The target, an AAA-ATPase-like domain-containing protein from Bacillota (possibly just one domain of it): MLKYAKSIPFNMIHVCIDEYDHFQMKGYAYNNTIESPIEFFDIHEIILRFEEVFNKNGNPLSSHLSRSFMKQEAVGRYQNKPEVLCDWETIAKKRGKITDFDIVVQSRRQATWQGSLFFDGQEIVFQDVLEMIKIIDKKMNELLKKS

The starting design, a 94-residue minibinder: GAKEKAKKILKRNYKFTIEIIENIEDVDDEIKEIIKEIIEIIFDIIEAIFDKVDDDDDDDEDIEYILLLFKKIIMFVAFFLLRAIADDIDDDDN

Modelled complex:
């Protein structure tokens, strides 16, 4: 049984899906270091836009994310330490028309992401963004079949 | 049908990736052009593959797989370029 790291919302993306078919997902993605959600018209847009966000916030997003949330340590590494611009309590209330889930990015090694997806509180670990996308597509297809 | 929708999505994904690359600071314009040419070649190949897929094919899995393959390729290229800018690939310390 794999243990996921409970991370503070800094490296967490709350994804709300408003439209989905076999080829495209549309919606909004939230994170507490961005003032407004990122509108996406496919899942890979979340990945590329949040690469920009994570790069601006600093790198590393490693297994030691607690140091990234300590203001004094993070200030020593980065010129413009990112602030919380939207609290997680507000973000967690956002719902997608179809579904919503969370992405926790634990590390960004080997030119990709490692982390976990959380669907209805169930964790699914992924080792790269392609695996992540396939898991999301599979879950969305299951939801469409139940409808 | 599904082929036309897939081609529209492919074209949007291509344009989005090109926009991301264009806006990267601190990367030589020559490197950006090389990467954009590679992505354009990949886009053209995938679009040609879609032109060969029958519109009435009941097997949407082939179309989905081809789109997923394209997304993997463009994300790998974009990730590599974005990570190089963040200075995480400093080979001087290896």
């Amino acid at each position: 049984m794999l243990k996921y790291a409970k991370s503070i919302p800094f490296n967490m993306i709350h994804v709300c899906i408003d439209e989905y078919d076999h080829f495209q997902m549309k919606g909004y993605a939230y994170n507490n270091t961005i003032e407004s959600p990122i509108e996406f018209f496919d899942i890979h847009e979340i990945i590329l836009r949040f690469e920009e966000v994570f790069n601006k916030n600093g790198n590393p997003l490693s297994s030691h994310l607690s140091r990234s949330f300590m203001k004094q340590e993070a200030v020593g590494r980065y010129q413009n330490k990112p602030e919380v611009l939207c609290d997680w309590e507000t973000i967690a209330k956002k719902r997608g028309k179809i579904t919503d889930f969370d992405i926790v990015v634990q590390s960004r090694r080997q030119a990709t992401w490692q982390g976990s997806l959380f669907f209805d509180g169930q964790e699914i670990v992924f080792q790269d963004v392609l695996e992540m996308i396939k898991i999301i597509d599979k879950k969305m297809n299951e939801l469409l079949k139940k409808s | 049908g599904a082929k036309e929708k897939a081609k529209k999505i492919l074209k949007r994904n291509y344009k989005f990736t090109i926009e991301i690359i264009e806006n990267i600071e601190d990367v030589d314009d020559e490197i950006k052009e090389i990467i954009k040419e590679i992505i354009e070649i990949i886009f053209d190949i995938i679009e040609a593959i879609f032109d060969k897929v029958d519109d009435d094919d009941d097997d949407d899995e082939d179309i989905e797989y081809i789109l997923l393959l394209f997304k993997k390729i463009i994300m790998f290229v974009a990730f590599f370029l974005l990570r190089a800018i963040a200075d995480d690939i400093d080979d001087d310390d290896n």

The site centers on a helical stretch of the target, where H44, I47 and L48 sit among charged residues such as E45 and R49. Beside it are loops carrying F23, F41 and D42, and another helix carrying L130 and I133. The binder meets this surface with its first and third helices. Every structure and outcome here comes from a prediction model, with nothing measured at the bench. Each candidate is built on the working design, the best so far, and compared with it.

The first candidate, F16Q/E19Q, gives a predicted loss. In the binder's first helix, F16 lies across target E45, L48 and R49, while E19 only grazes R49. The variant cannot be placed reliably, so its contacts are unknown. Losing an aromatic cover for L48 is a plausible cost, but the two swaps aren't separated.

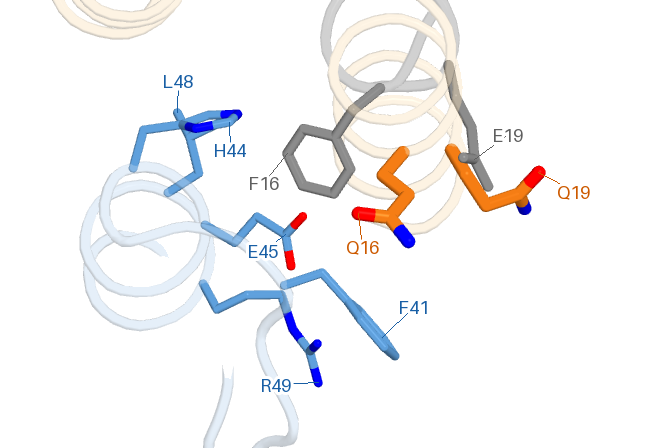
F16Q/E19Q near target H44, E45, L48 and R49, with old side chains gray, new ones orange and target residues blue. Each close-up shows one of several predicted models, with close polar atoms joined by dashes; the text goes by what most predictions agree on, which may be fewer bonds.

A78K, in the third helix, comes out as a predicted loss. The binder's small alanine rests against target L48, and with lysine there the binding mode is uncertain. A long, charged side chain probably fits poorly against that leucine.

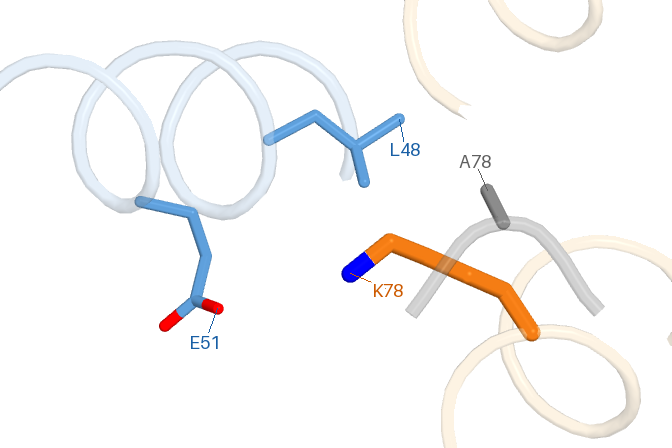
A78K beside target L48 and E51.

With I63V, predicted binding is about unchanged. Binder I63 is part of the cluster around target F23, and valine keeps the branched hydrophobic character with one carbon fewer. The variant has no dependable placement, so whether it keeps that contact is unclear. The starting design stays.

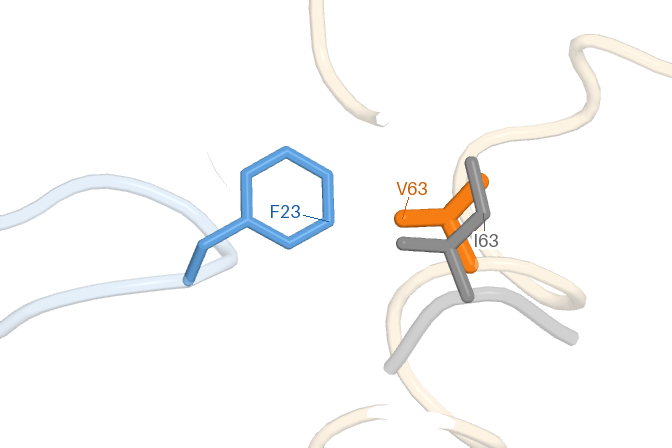
I63V near target F23, with the variant laid onto the earlier design's pose.

I20Y/D60V brings a predicted gain. Binder position 20, in the first helix, trades a contact with target R49 for one with L48. In the third helix, D60 has no consistent partner, whereas valine just reaches target F23. Binder I74 also picks up H44, while M75 lets go of V129 and I133. Both swaps bring nonpolar surface toward hydrophobic target residues, so either could be helping. This becomes the working design.

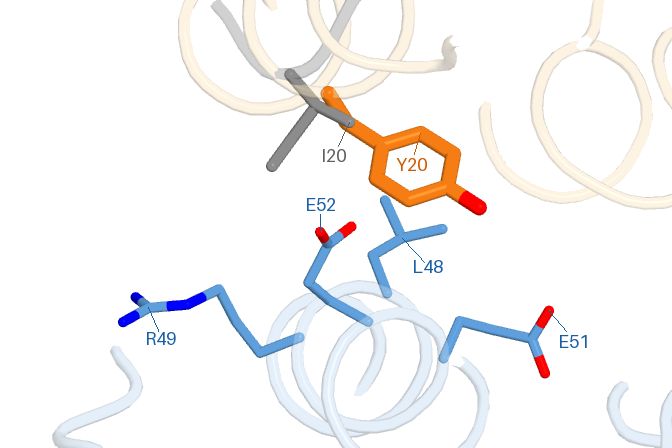
I20Y among target L48, R49, E51 and E52.

Next is I74L/F79L, a large predicted gain. Both positions are in the binder's third helix. I74 touches target H44, and L74 has no regular contact. F79 spreads over I47, E51, T112, W113 and V129, while L79 meets only E51. The shrinking contacts don't explain the gain. Leucine may let the helix settle better, as it favors helices more than either original residue, but that is a guess. Both swaps are carried forward.

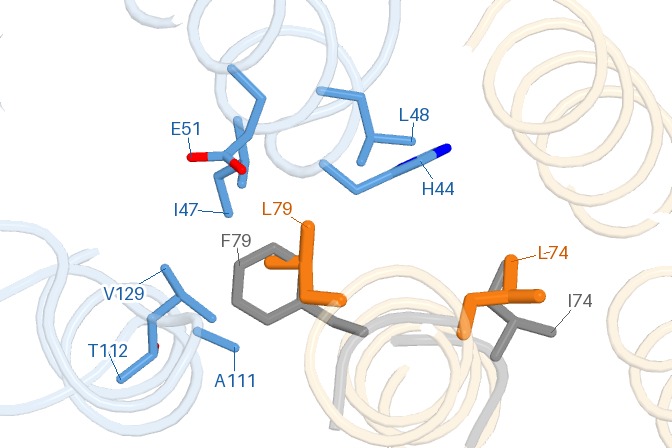
F79L and I74L with target H44, I47, L48, E51, A111, T112 and V129.

M75Q/D90K produces a large predicted loss. Binder M75 lies against target H44, I47 and L48, whereas glutamine only brushes I43 and I133. Position 90 stays off the interface with either residue. The binder also shifts, parting its N13 from target H44, Y20 from E51 and V60 from F23. A polar amide on a largely hydrophobic patch is the likelier culprit, though D90K is not ruled out.

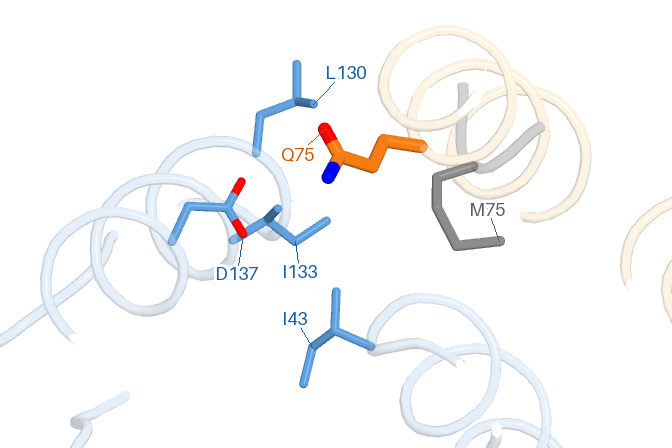
M75Q near target I43, L130, I133 and D137, with the old binder laid onto the new pose.

For Y20A/R83A the result is a large predicted loss. In the working design, binder Y20 covers target L48, E51 and E52, and R83, on the third helix, leans on A111 in a target loop. The variant yields no trustworthy arrangement. Alanine presumably lacks the reach for these contacts, but which truncation matters more is unknown.

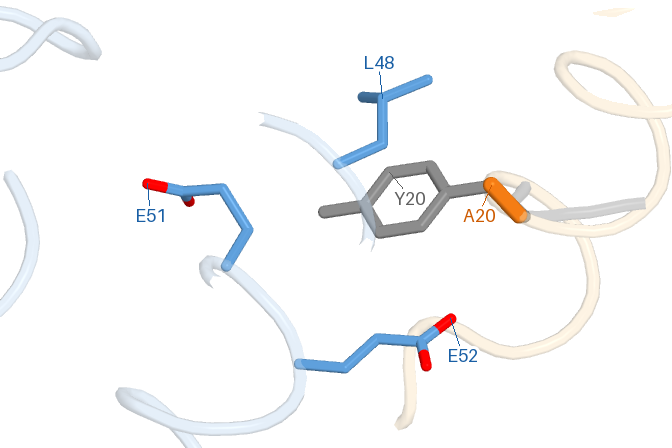
Y20A facing target L48, E51 and E52.

D26G/E64Q scores as a large predicted loss. Binder position 26 is in a loop and engages the target in neither form. In the third helix, E64 sits against target H22 and F23. Q64 keeps H22 and hydrogen bonds to its backbone and to the target's Y20 and N141, but leaves F23. The binder's own Y20 loses E51. The departed contacts, or a floppier glycine loop, may outweigh the new hydrogen bonds.

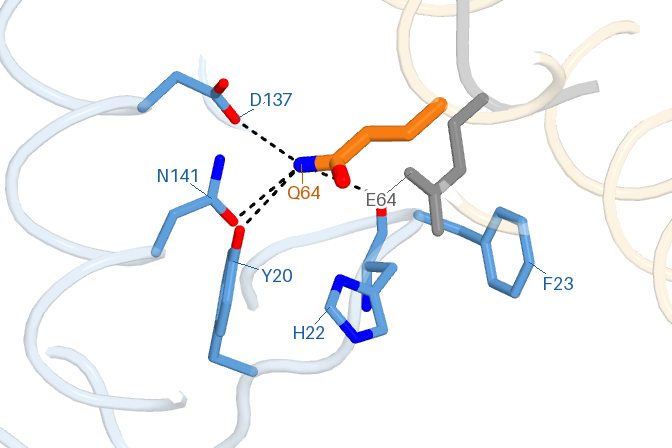
E64Q with target Y20, H22, F23, D137 and N141.

Pairing E64Q/M75Q leads to a large predicted loss. Here binder Q64 holds both target H22 and F23. Q75 stays against H44 and I47 but gives up L48, and both it and binder T17 hydrogen bond to H44. Again, added hydrogen bonds don't rescue the candidate. Both variants containing M75Q fare badly and lose that position's L48 contact, which suggests methionine suits the patch. Still, the same poor showing holds for E64Q, and neither is tested alone.

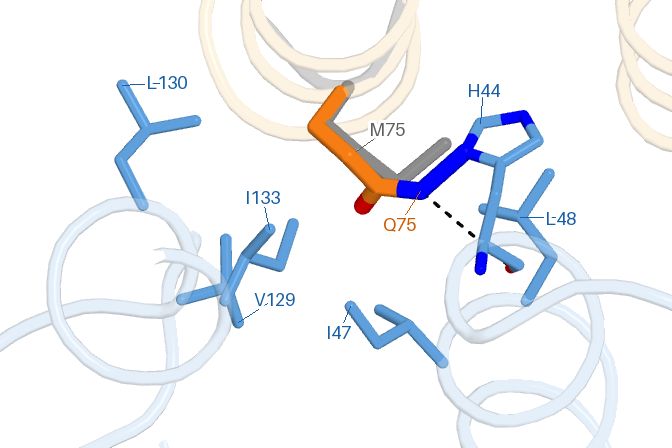
M75Q among target H44, I47, L48, V129, L130 and I133.

E64R on its own earns a predicted gain. The binder's arginine keeps the contacts with target H22 and F23 and adds a salt bridge to D137, which binder L68 now touches too. Binder K71 gives up a hydrogen bond to the F23 backbone. Arginine's long stem can apparently stay by the rings while its positive tip reaches an aspartate that glutamate would repel. E64R joins the working design.

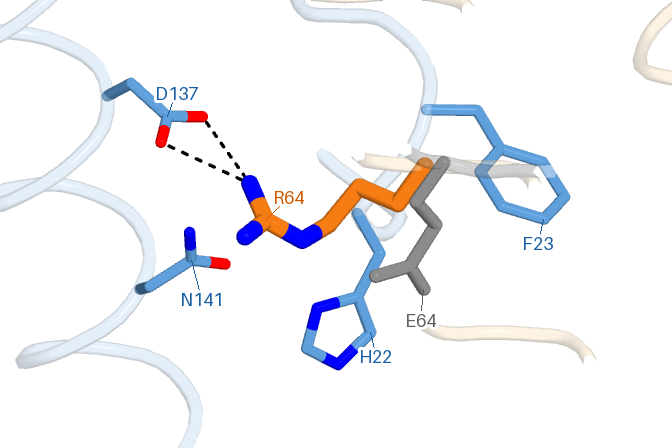
E64R with target H22, F23, D137 and N141.

A large predicted loss follows from V60M/L68T, both in the third helix. Methionine extends binder position 60 from target F23 to H22 as well, but threonine hardly reaches D137, where leucine rested. The R64 salt bridge to D137 disappears, as does binder T17's contact with L48. Meanwhile binder K71 regains its backbone hydrogen bond and L79 reaches L48. Disturbing the arrangement around D137 could be the cost, and either swap might cause it.

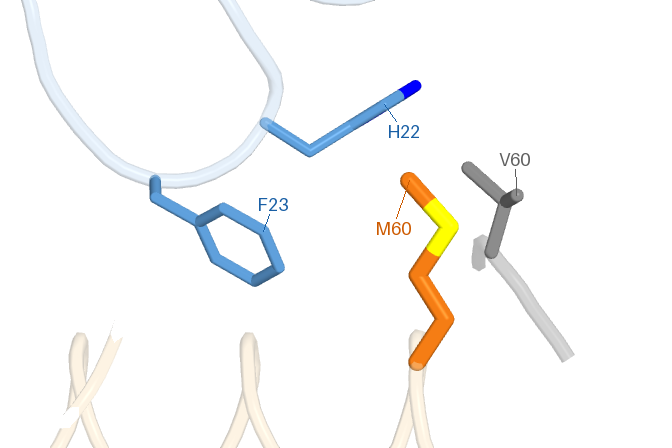
V60M beside target H22 and F23.

R12W/R64S amounts to a large predicted loss. R12, in the binder's first helix, lies against target F41 and forms a salt bridge with E45. Tryptophan touches both but has no charge to offer. Serine at 64 keeps only F23, dropping H22 and the D137 salt bridge. New hydrogen bonds from binder N13 to D42 and from K71 to the F23 backbone don't appear to make up for the missing charge pairs.

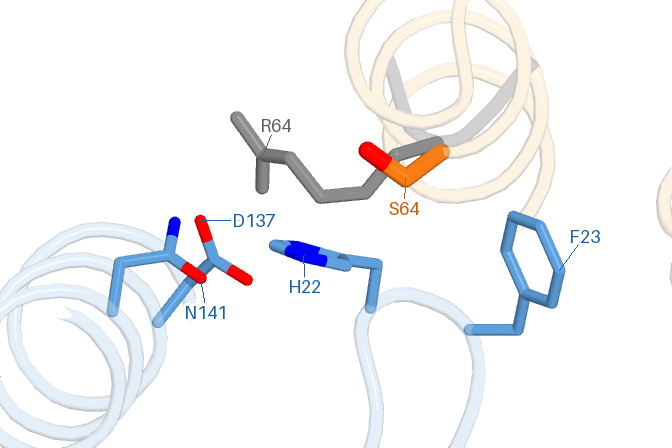
R64S near target H22, F23, D137 and N141.

R12K, taken alone, shows a large predicted loss. The binder's lysine keeps the positive charge yet leaves target F41 and E45, only skimming Q24. Binder T17, Y20 and V60 lose their contacts with L48, E51 and F23 respectively, although K71 bonds to the F23 backbone and L79 finds V129. Since neither lysine nor tryptophan makes the E45 salt bridge, the position seems to need arginine's combination of reach, charge and a flat end group.

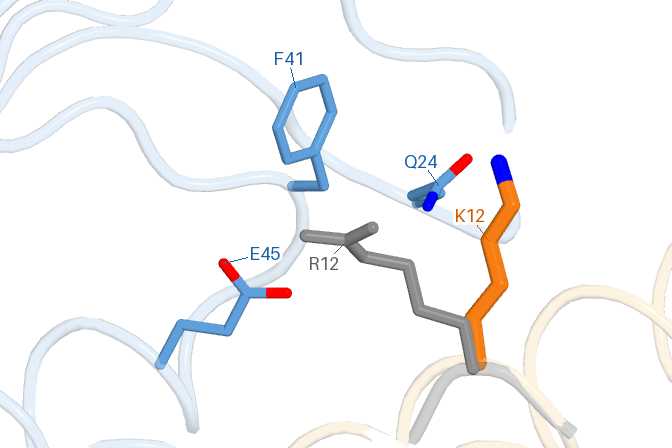
R12K with target Q24, F41 and E45.

Y65Q/F80K leaves predicted binding essentially level. In the binder's third helix, position 65 has no lasting target partner either way. F80 lightly touches target Q110 and A111, and lysine settles against T112 instead. These look like peripheral positions that accept polar residues, and the working design is unchanged.

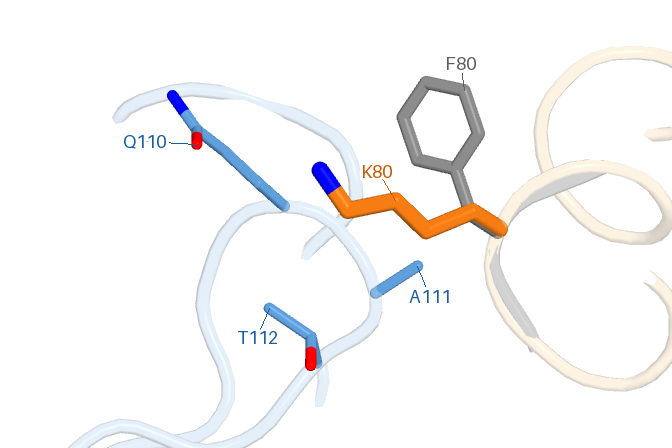
F80K near target Q110, A111 and T112.

K71Q registers a large predicted loss. Binder K71, in the third helix, lies along target D42 and forms a salt bridge with it. Glutamine manages only a hydrogen bond to the same aspartate. As this is a single swap, it is good evidence that a neutral amide cannot replace the lysine's charge and fit.

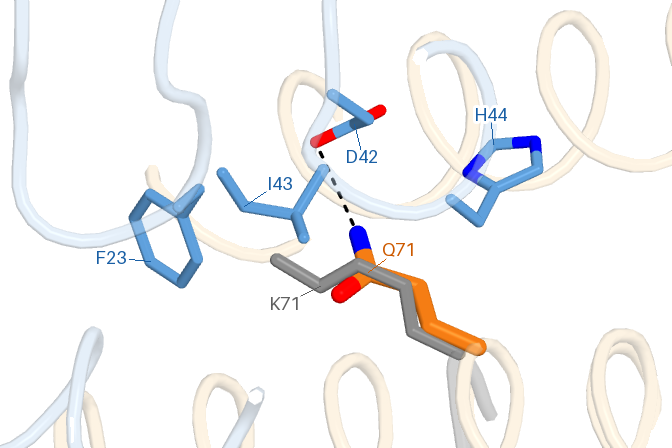
K71Q with target F23, D42, I43 and H44.

The best design overall carries I20Y/D60V/E64R/I74L/F79L. It is a large predicted gain over the start, and its interface is modelled with confidence.

Its sequence: GAKEKAKKILKRNYKFTIEYIENIEDVDDEIKEIIKEIIEIIFDIIEAIFDKVDDDDDDVEDIRYILLLFKKILMFVALFLLRAIADDIDDDDN

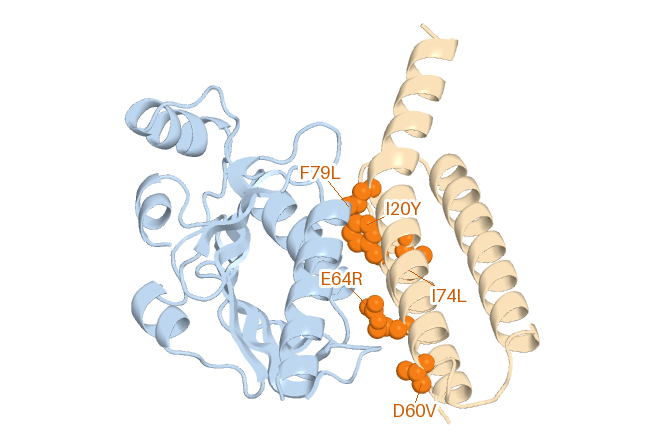
The final complex, with the target pale blue, the binder pale orange and the side chains that differ from the start as orange spheres.

What the predictions favor against this target is nonpolar cover at two spots, held by well-placed positive charges. Target F23 is surrounded by binder A2, I9, V60, I63 and L67, along with the stems of K5 and R64. The patch at target H44, I47 and L48 takes binder M75, with aromatic F16 and Y20 over L48 and a small alanine nearby at 78. Leucines at binder 74 and 79 are favored as a pair, for reasons the contacts leave open.

The clearest single-position evidence is for the charges: binder R12 for target E45 and F41, R64 for D137, and K71 for D42. Binder K5 also pairs with target D21, though it is untested. The predictions argue against lysine at binder 12 or 78 and glutamine at 71. Less certainly, since these swaps come in pairs, they disfavor glutamine at 16, 64 or 75 and trimming Y20, L68 or R83. Binder positions 65 and 80 appear forgiving, while extra hydrogen bonds seem a poor trade for a salt bridge or hydrophobic cover.